# Fitting an antibody to a helical patch on sirohydrochlorin chelatase

A surface that mixes oily and charged side chains poses a chemical problem. A binder has to cover the nonpolar groups while offering partners to any polar neighbors it cuts off from water. This site on sirohydrochlorin chelatase from Saccharicrinis aurantiacus is such a surface: a mostly helical patch where methionine and phenylalanine lie among arginine, lysine and aspartate.

Target sequence: MQNTTLIILGHGSKSKNAIEDFNYIVKLVADKNEFKNVAGAHMEIAEPSLQDVVKDLYEKGERDFVIFPYFLYNGMHIRFDIPGILDKLKAEYEGISFDFTAPIGQDPIMADLIVNKVSTHIAAK

Starting antibody Fv: VH: QVQLQQSGPELEKPGASVKISCKASGYNSTLLGANWVKQSHGKSLEWIGLIDTWFKEASYNQKFRGKATLTVDKSSSTAYMDLLSLTSEDSAVYFCARMESSKGGLDYWGSGTPVTVSS VL: DIELTQSPAIMSASPGEKVTMTCSASSSVSYVHWYQQKSGTSPKRWIYDTSKLASGVPGRFSGSGSGNSYSLTISSVEAEDDATYYCQQFQDEISTFGSGTKVEIK

In silico complex, binder last:
């Protein structure tokens, strides 16, 4: 994965705390040192947008991107909106290529995370 | 510009099946959400269903469940519709159209595939 | 399914007249899209996302509405506007079309 440019894509929020929580996750993934580049982007509302991040990285020479949707479910945004945005970017930027993963919500690791969070909460009483 | 190229006219007998195609072409263009629309001669537009190209999940108008089956080949940017157990009521022009967002607008349309079912 | 009722079904207009057609939804929708279809051709996207004009559509066309009431207006009709106009919505992965408004230019 050291040749992979990863964009972690959030929905977007006006909440400062939500943006900080998202940025923290992006930093944790970047600190794993498994990828060439890791950037956070937002579909709407918050900056930077997906379009802004792609523009910046393209100008720095990146051509091949993997998009990870930081979404719980494979919903309408994942099925229709994100592919539509990527299609427009493919038309705008010569030589660009996108790959696109499934979202978070059907990974066995999520079950472990939920159990840990609940157990910790109960224990702290 | 995206162009949607549909397969040619079909003439079939009652009880037969037909498979029609819709291919997206143009520079760096994809099919995205492929929609199918029926128009009988002199009648209004009737939505049949859609299929997305990334996850290949289909949604159908209830009227067409069991009549139409939607598939897609992502590598060729081609969507297919199978019409089963044809009757004269299936005689129509069948359009494909591309949906680029969850707002549901259909930005590009094919020229239509006429299907004629004769006894 | 959400039903779209278009009114009127048929209308006549002389060049220069203002015309308005409506699209009523049986329950609230987020967007309505409009298509122009001339006889023997495929539909063309005309107005999308309720009020946005598709590329090449003349400025005399406008779209408006919200909830369950939407309209398409031609401020001053021209001969080339002779066509059938369909409204369409998409909610919960299901799309429906209205039955159309046929505009005949005298």
């Amino acid at each position: 994965m050291q040749n992979t440019t990863l964009i972690i894509l959030g929905h977007g929020s006006k909440s400062k705390n939500a943006i900080e929580d998202f940025n923290y996750i992006v930093k944790l993934v970047a600190d794993k040192n498994e990828f060439k580049n890791v950037a956070g982007a937002h579909m709407e509302i918050a900056e930077p947008s997906l379009q802004d991040v792609v523009k910046d990285l393209y100008e720095k020479g990146e051509r091949d991107f993997v998009i990870f949707p930081y979404f719980l479910y494979n919903g309408m945004h994942i099925r229709f909106d994100i592919p539509g945005i990527l299609d427009k970017l493919k038309a705008e930027y010569e030589g660009i290529s996108f790959d696109f993963t499934a979202p978070i919500g059907q990974d066995p690791i999520m079950a472990d995370l939920i159990v840990n969070k609940v157990s910790t909460h109960i224990a702290a009483k | 510009q995206v162009q949607l190229q549909q397969s040619g006219p079909e003439l079939e007998k009652p009880g037969a099946s037909v498979k029609i195609s819709c291919k997206a072409s143009g520079y760096n263009s994809t099919l995205l959400g492929a929609n199918w629309v029926k128009q009988s001669h002199g009648k209004s537009l009737e939505w049949i269903g859609l299929i997305d190209t990334w996850f290949k999940e289909a949604s159908y108008n209830q009227k067409f469940r069991g009549k139409a089956t939607l598939t897609v080949d992502k590598s060729s940017s081609t969507a297919y519709m199978d019409l089963l157990s044809l009757t004269s009521e299936d005689s129509a022009v069948y359009f494909c159209a591309r949906m680029e967002s969850s707002k549901g607008g259909l930005d590009y349309w094919g020229s239509g595939t006429p299907v004629t079912v004769s006894s | 399914d959400i039903e779209l009722t278009q009114s009127p079904a048929i209308m006549s207009a002389s060049p220069g007249e203002k015309v308005t057609m409506t699209c009523s939804a049986s329950s609230s929708v987020s967007y309505v899209h409009w298509y122009q279809q001339k006889s023997g051709t495929s539909p063309k996207r005309w107005i999308y996302d309720t009020s946005k004009l598709a590329s090449g559509v003349p400025g005399r066309f406008s779209g408006s509405g919200s909830g369950n009431s939407y309209s398409l207006t031609i401020s001053s009709v021209e001969a080339e506007d002779d066509a059938t106009y369909y409204c369409q919505q998409f909610q919960d992965e299901i799309s429906t079309f209205g039955s159309g408004t046929k505009v005949e230019i005298k």

Residues are numbered sequentially along each chain, without an antibody numbering scheme. All structures and shifts in binding described here came from computation, and none was measured. Each design was built from, and compared with, the working design, meaning the strongest predicted binder up to that point.

## 1. Light-chain F90R

Light-chain F90R left the modelled interaction about as strong as before. Phe90, in CDR-L3, had rested against the target's Met76, which the arginine only grazed. Elsewhere, heavy-chain Thr30 settled against target Asp87, while heavy-chain Arg98 lost its salt bridge to that residue. The aromatic contact seemed dispensable, but replacing it brought no gain, so Phe90 stayed.

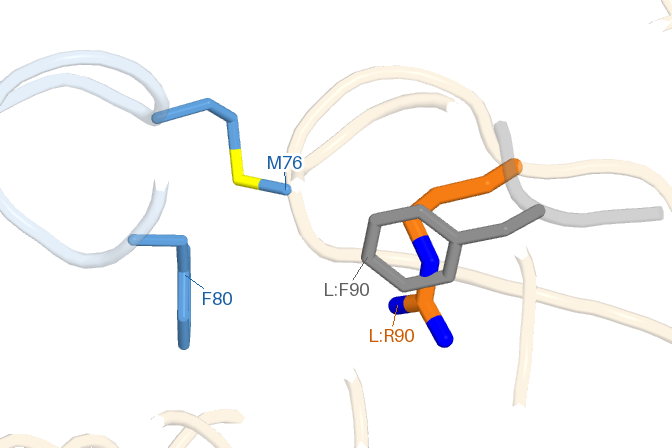
Light-chain F90R beside target Met76 and Phe80, with the old side chain gray, the new one orange and target residues blue. Throughout, dashed lines are the polar contacts of just the one model drawn; the text counts only contacts that most of the models share.

## 2. Heavy-chain S102I

With heavy-chain S102I, the modelled interface deteriorated sharply. Ser102, in CDR-H3, had touched target Met76 and hydrogen-bonded to target Asp81 through both backbone and side chain. The variant could not be placed reliably, so its contacts are unknown. Isoleucine is bulkier and has no hydroxyl, which probably made it a poor neighbor for the carboxylate.

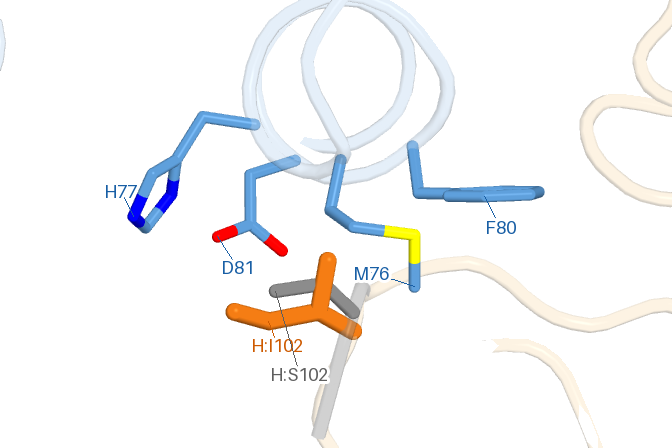
Heavy-chain S102I with target Met76, His77, Phe80 and Asp81.

## 3. Heavy-chain T30N

Heavy-chain T30N made little difference to the modelled interaction. Thr30, in CDR-H1, had formed a hydrogen bond with target Asp87, whereas asparagine made only glancing contact. That bond apparently contributed little, as can happen where water is an equally good partner. The starting antibody remained the working design.

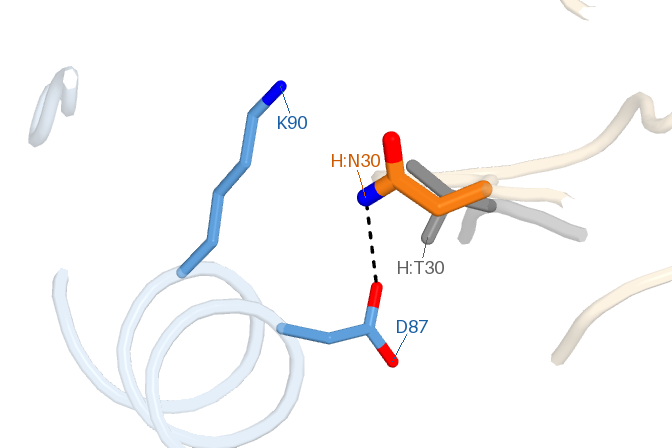
Heavy-chain T30N near target Asp87 and Lys90.

## 4. Heavy-chain W54R

The modelled interface held roughly steady with heavy-chain W54R. The CDR-H2 tryptophan had lain against target Pro83 and Phe100. Arginine kept the Phe100 contact and hydrogen-bonded to the backbone of target Phe100 and Thr101. Meanwhile, heavy-chain Leu32 came away from target Gly84, and heavy-chain Phe55 from target Phe100. Polar gains may have offset packing losses, and Trp54 was retained.

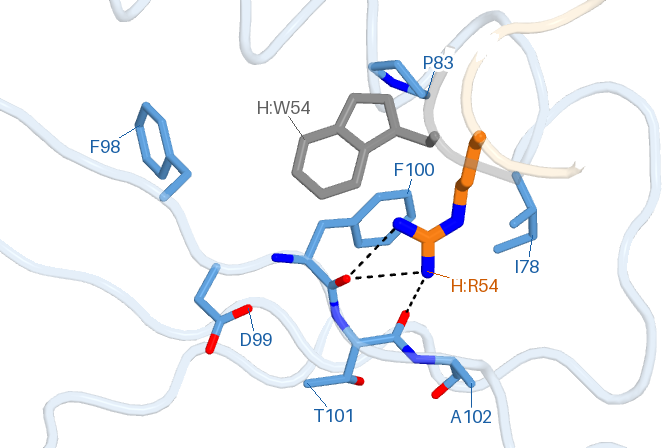
Heavy-chain W54R among target residues including Ile78, Pro83, Phe100 and Thr101.

## 5. Heavy-chain Y27R/F55I

The modelled interaction got stronger with heavy-chain Y27R/F55I. Position 27, in CDR-H1, was marginal throughout, with tyrosine brushing target Glu94 and arginine brushing target Ala91. In CDR-H2, Phe55 had covered target Asn74, Ile78, Arg79 and Phe100, of which isoleucine kept Asn74 and Arg79.

Heavy-chain Trp54, however, gained a hydrogen bond to target Asn74 and contacts with target Ile78 and Arg79. The smaller neighbor may have given its ring room to settle, though neither change was tested alone. Both entered the working design.

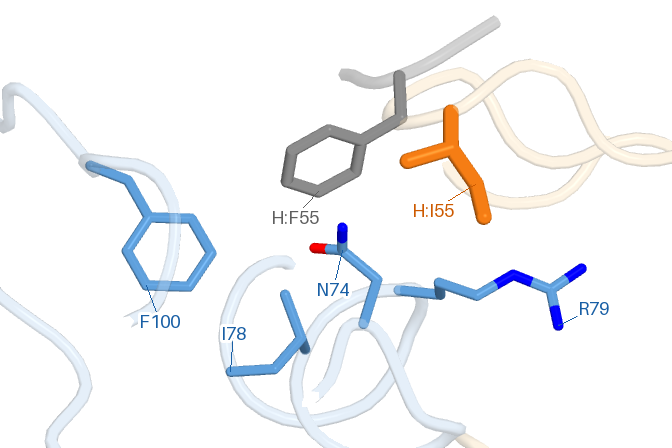
The F55I change in the heavy chain, with target Asn74, Ile78, Arg79 and Phe100.

## 6. Heavy-chain G33N/R98Y

Heavy-chain G33N/R98Y made the modelled interaction much weaker. Gly33, in CDR-H1, had just reached target Phe80, and Arg98, in CDR-H3, had formed a salt bridge with target Asp87. No trustworthy arrangement emerged for the variant. Crowding near the ring and loss of the positive charge were both plausible causes, which this pair could not separate.

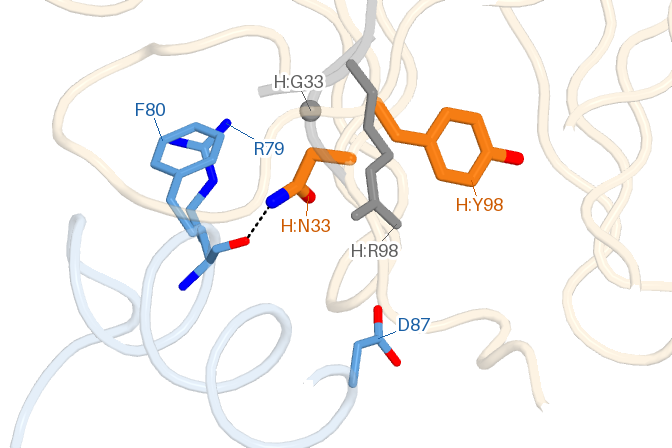
Heavy-chain G33N/R98Y with target Arg79, Phe80 and Asp87.

## 7. Heavy-chain R98Y

On its own, heavy-chain R98Y also caused a large deterioration of the modelled interface, again leaving the binding geometry uncertain. This change was therefore sufficient for the damage, and the effect of G33N remained unknown. Tyrosine cannot form arginine's salt bridge with target Asp87. Yet design 1 had lost that bridge at no net cost, so the rigid ring may also have disturbed the base of CDR-H3.

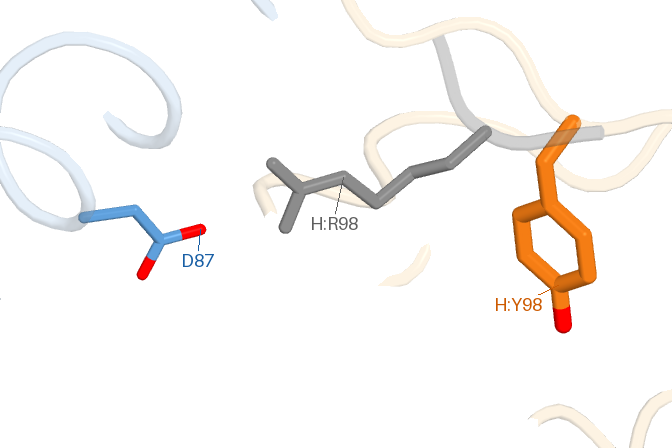
Heavy-chain R98Y opposite target Asp87.

## 8. Heavy-chain D52E/light-chain E93R

Combining heavy-chain D52E with light-chain E93R weakened the modelled interaction severely. Both original residues had formed salt bridges with target Arg79. Asp52, in CDR-H2, also lay against target Arg79 and Phe80, and Glu93, in CDR-L3, against target Met76.

The variant gave no dependable structure. Lengthening one acid could have displaced its carboxylate, while reversing the other's charge could have repelled the target's arginine. Their separate effects were unresolved.

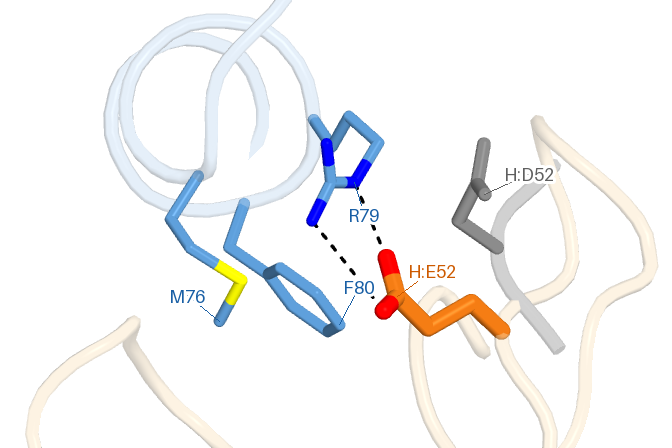
The D52E change in the heavy chain, with target Met76, Arg79 and Phe80.

## 9. Heavy-chain S101A

The modelled interaction got weaker with heavy-chain S101A. Serine and alanine at this CDR-H3 position both only skimmed target Phe80 and Asp81, so the local contacts did not explain the result. Farther away, heavy-chain Glu57 lost its packing and salt bridge with target Arg79. Removing the hydroxyl may have shifted how the antibody sat, and the serine was kept.

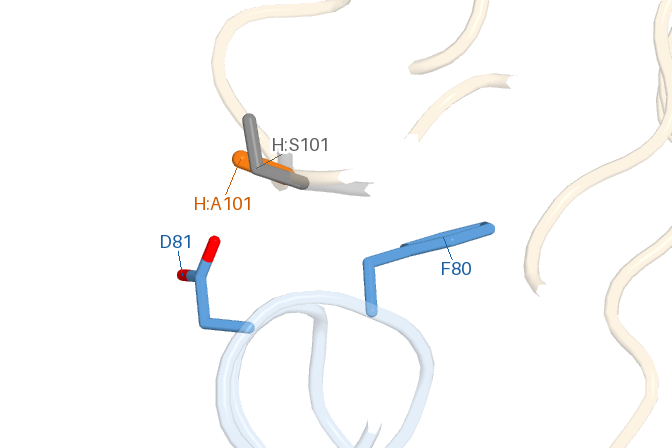
Heavy-chain S101A near target Phe80 and Asp81.

## 10. Heavy-chain M99F

A steep deterioration of the modelled interface followed heavy-chain M99F. Met99, in CDR-H3, had nestled against target Phe80, but the variant's position on the target could not be established. Although pairing aromatic rings can be favorable, this space may have needed methionine's slender, flexible chain.

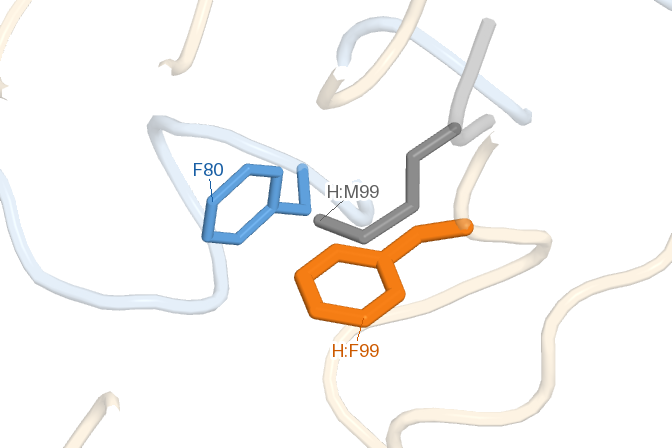
Heavy-chain M99F beside target Phe80.

## 11. Heavy-chain N28G/M99L

Heavy-chain N28G/M99L left the modelled interaction far weaker, with no credible bound structure. In the working design, Asn28 of CDR-H1 only lightly touched target Asp87, Lys90 and Ala91, while Met99 met target Phe80. A poor fit for branched leucine would agree with the phenylalanine result, but glycine could also have loosened CDR-H1. Neither change was kept.

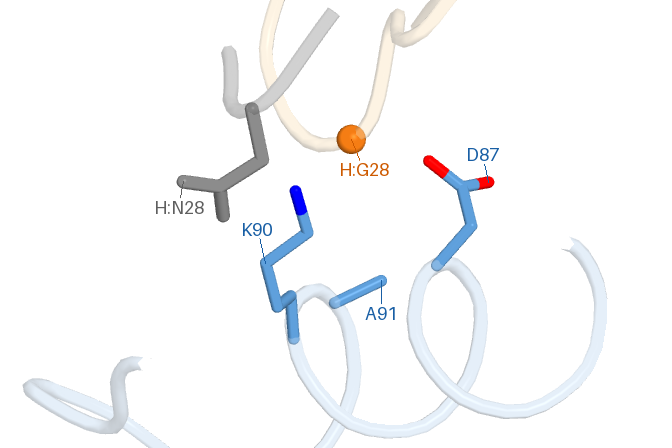
The N28G change in the heavy chain, with target Asp87, Lys90 and Ala91.

## 12. Heavy-chain E100P

Heavy-chain E100P improved the modelled interface. Glu100, in CDR-H3, had formed a salt bridge with target Lys88, whereas proline merely grazed target Phe80 and Gly84. Heavy-chain Trp54 also lost contact with target Arg79.

These contacts did not account for the gain. Proline restricts the backbone and may have held the loop in a useful shape, outweighing the lost charge pair. It joined Arg27 and Ile55 in the working design's heavy chain.

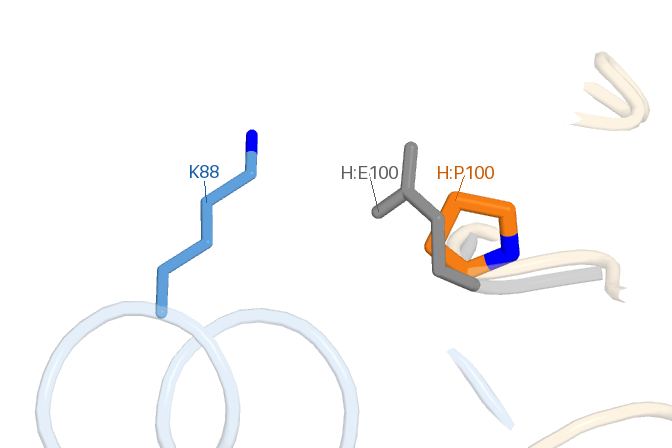
Heavy-chain E100P with target Lys88.

## 13. Heavy-chain L32F/D52E

The modelled interaction became much weaker with heavy-chain L32F/D52E, and the complex could not be modelled with confidence. Leu32, in CDR-H1, had sat against target Pro83, Gly84 and Asp87, while Asp52 had engaged target Arg79 and Phe80. Both replacements were larger and may have crowded the helix. D52E had now appeared in two unfavorable pairs, making it suspect without isolating its effect.

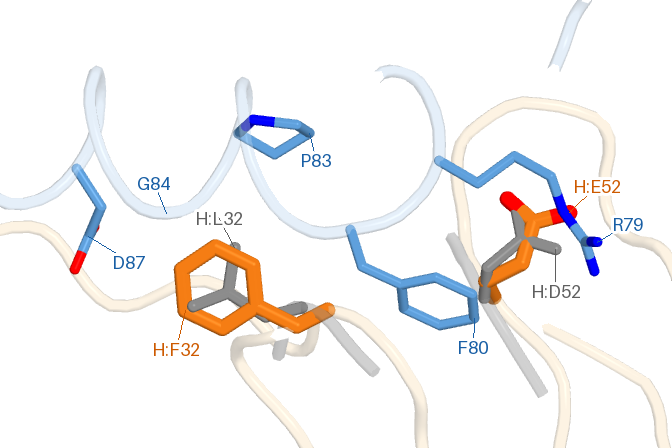
Heavy-chain L32F/D52E with target Arg79, Phe80, Pro83, Gly84 and Asp87.

## 14. Heavy-chain L32I

Heavy-chain L32I strengthened the modelled interaction. Where leucine had touched target Pro83, Gly84 and Asp87, isoleucine met Phe80 and Pro83. Moving the branch closer to the backbone seemed to direct the same nonpolar bulk toward a more hydrophobic surface.

Elsewhere in the heavy chain, Trp54 gained packing against target Asn74 and Arg79, and Ser101 formed a hydrogen bond with target Asp81, although Glu57 lost a backbone hydrogen bond to target Arg79. Ile32 was carried into the working design.

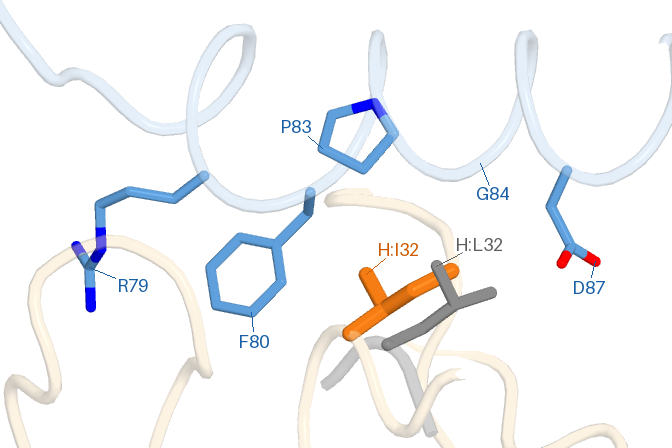
Heavy-chain L32I with target Arg79, Phe80, Pro83, Gly84 and Asp87.

## 15. Heavy-chain I55E

With heavy-chain I55E, the modelled interface deteriorated. Glutamate kept isoleucine's contacts with target Asn74 and Arg79 and added a hydrogen bond to Asn74, but heavy-chain Trp54 lost its packing against that residue. No salt bridge formed between the new acid and target Arg79, so the cost of shielding a charge from water may have gone unpaid. Ile55 stayed.

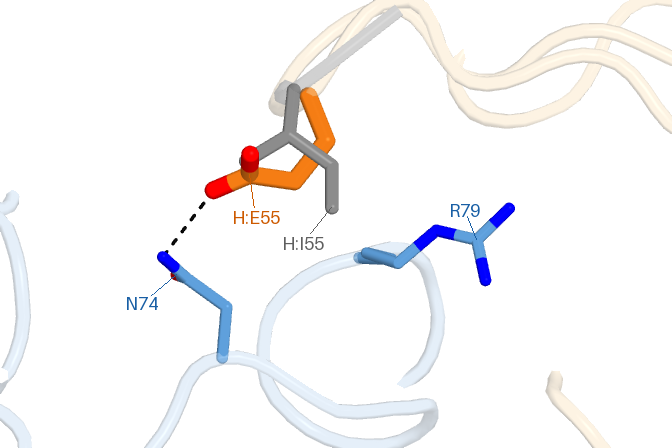
Heavy-chain I55E beside target Asn74 and Arg79.

## What this target wants from a binder

Design 14 was the best overall, carrying heavy-chain Y27R/L32I/F55I/E100P and an unchanged light chain. Its predicted binding was far stronger than the starting antibody's, although confidence in the modelled interface was only moderate.

Final antibody Fv: VH: QVQLQQSGPELEKPGASVKISCKASGRNSTLIGANWVKQSHGKSLEWIGLIDTWIKEASYNQKFRGKATLTVDKSSSTAYMDLLSLTSEDSAVYFCARMPSSKGGLDYWGSGTPVTVSS VL: DIELTQSPAIMSASPGEKVTMTCSASSSVSYVHWYQQKSGTSPKRWIYDTSKLASGVPGRFSGSGSGNSYSLTISSVEAEDDATYYCQQFQDEISTFGSGTKVEIK

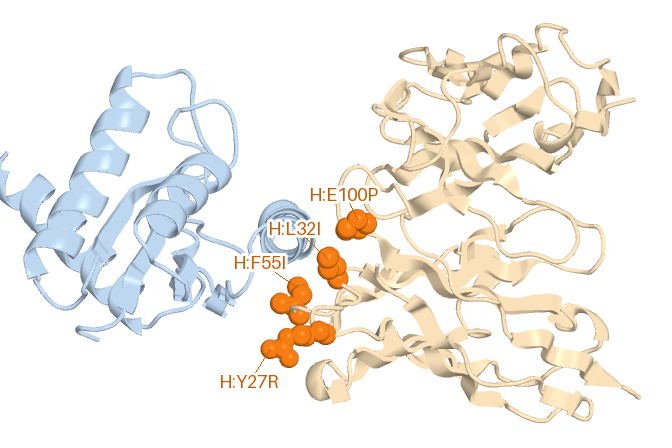
The final complex, with the target pale blue, the binder pale orange and side chains that differ from the start shown as orange spheres.

The predictions favored closely fitted nonpolar side chains around target Phe80, supplied by heavy-chain Ile32, Met99 and the untested Leu50. Beside target Asn74 and Ile78, they favored a large residue at heavy-chain position 54, with tryptophan retained, next to the smaller, uncharged Ile55. Proline suited heavy-chain position 100.

Around that packing, the preferred design matched the target's charges. Heavy-chain Asp52 and Glu57 and light-chain Glu93 offered acids to target Arg79, heavy-chain Arg98 paired with target Asp87, and the small hydroxyl-bearing heavy-chain Ser101 and Ser102 bonded to target Asp81. Heavy-chain position 30 and light-chain position 90 tolerated the replacements tried.

In the heavy chain, the predictions argued against rings at 98 or 99, isoleucine at 102, alanine at 101 and glutamate at 55. On evidence from paired changes only, they also discouraged altering the acids around target Arg79. They rewarded fit more consistently than added bulk or an extra hydrogen bond.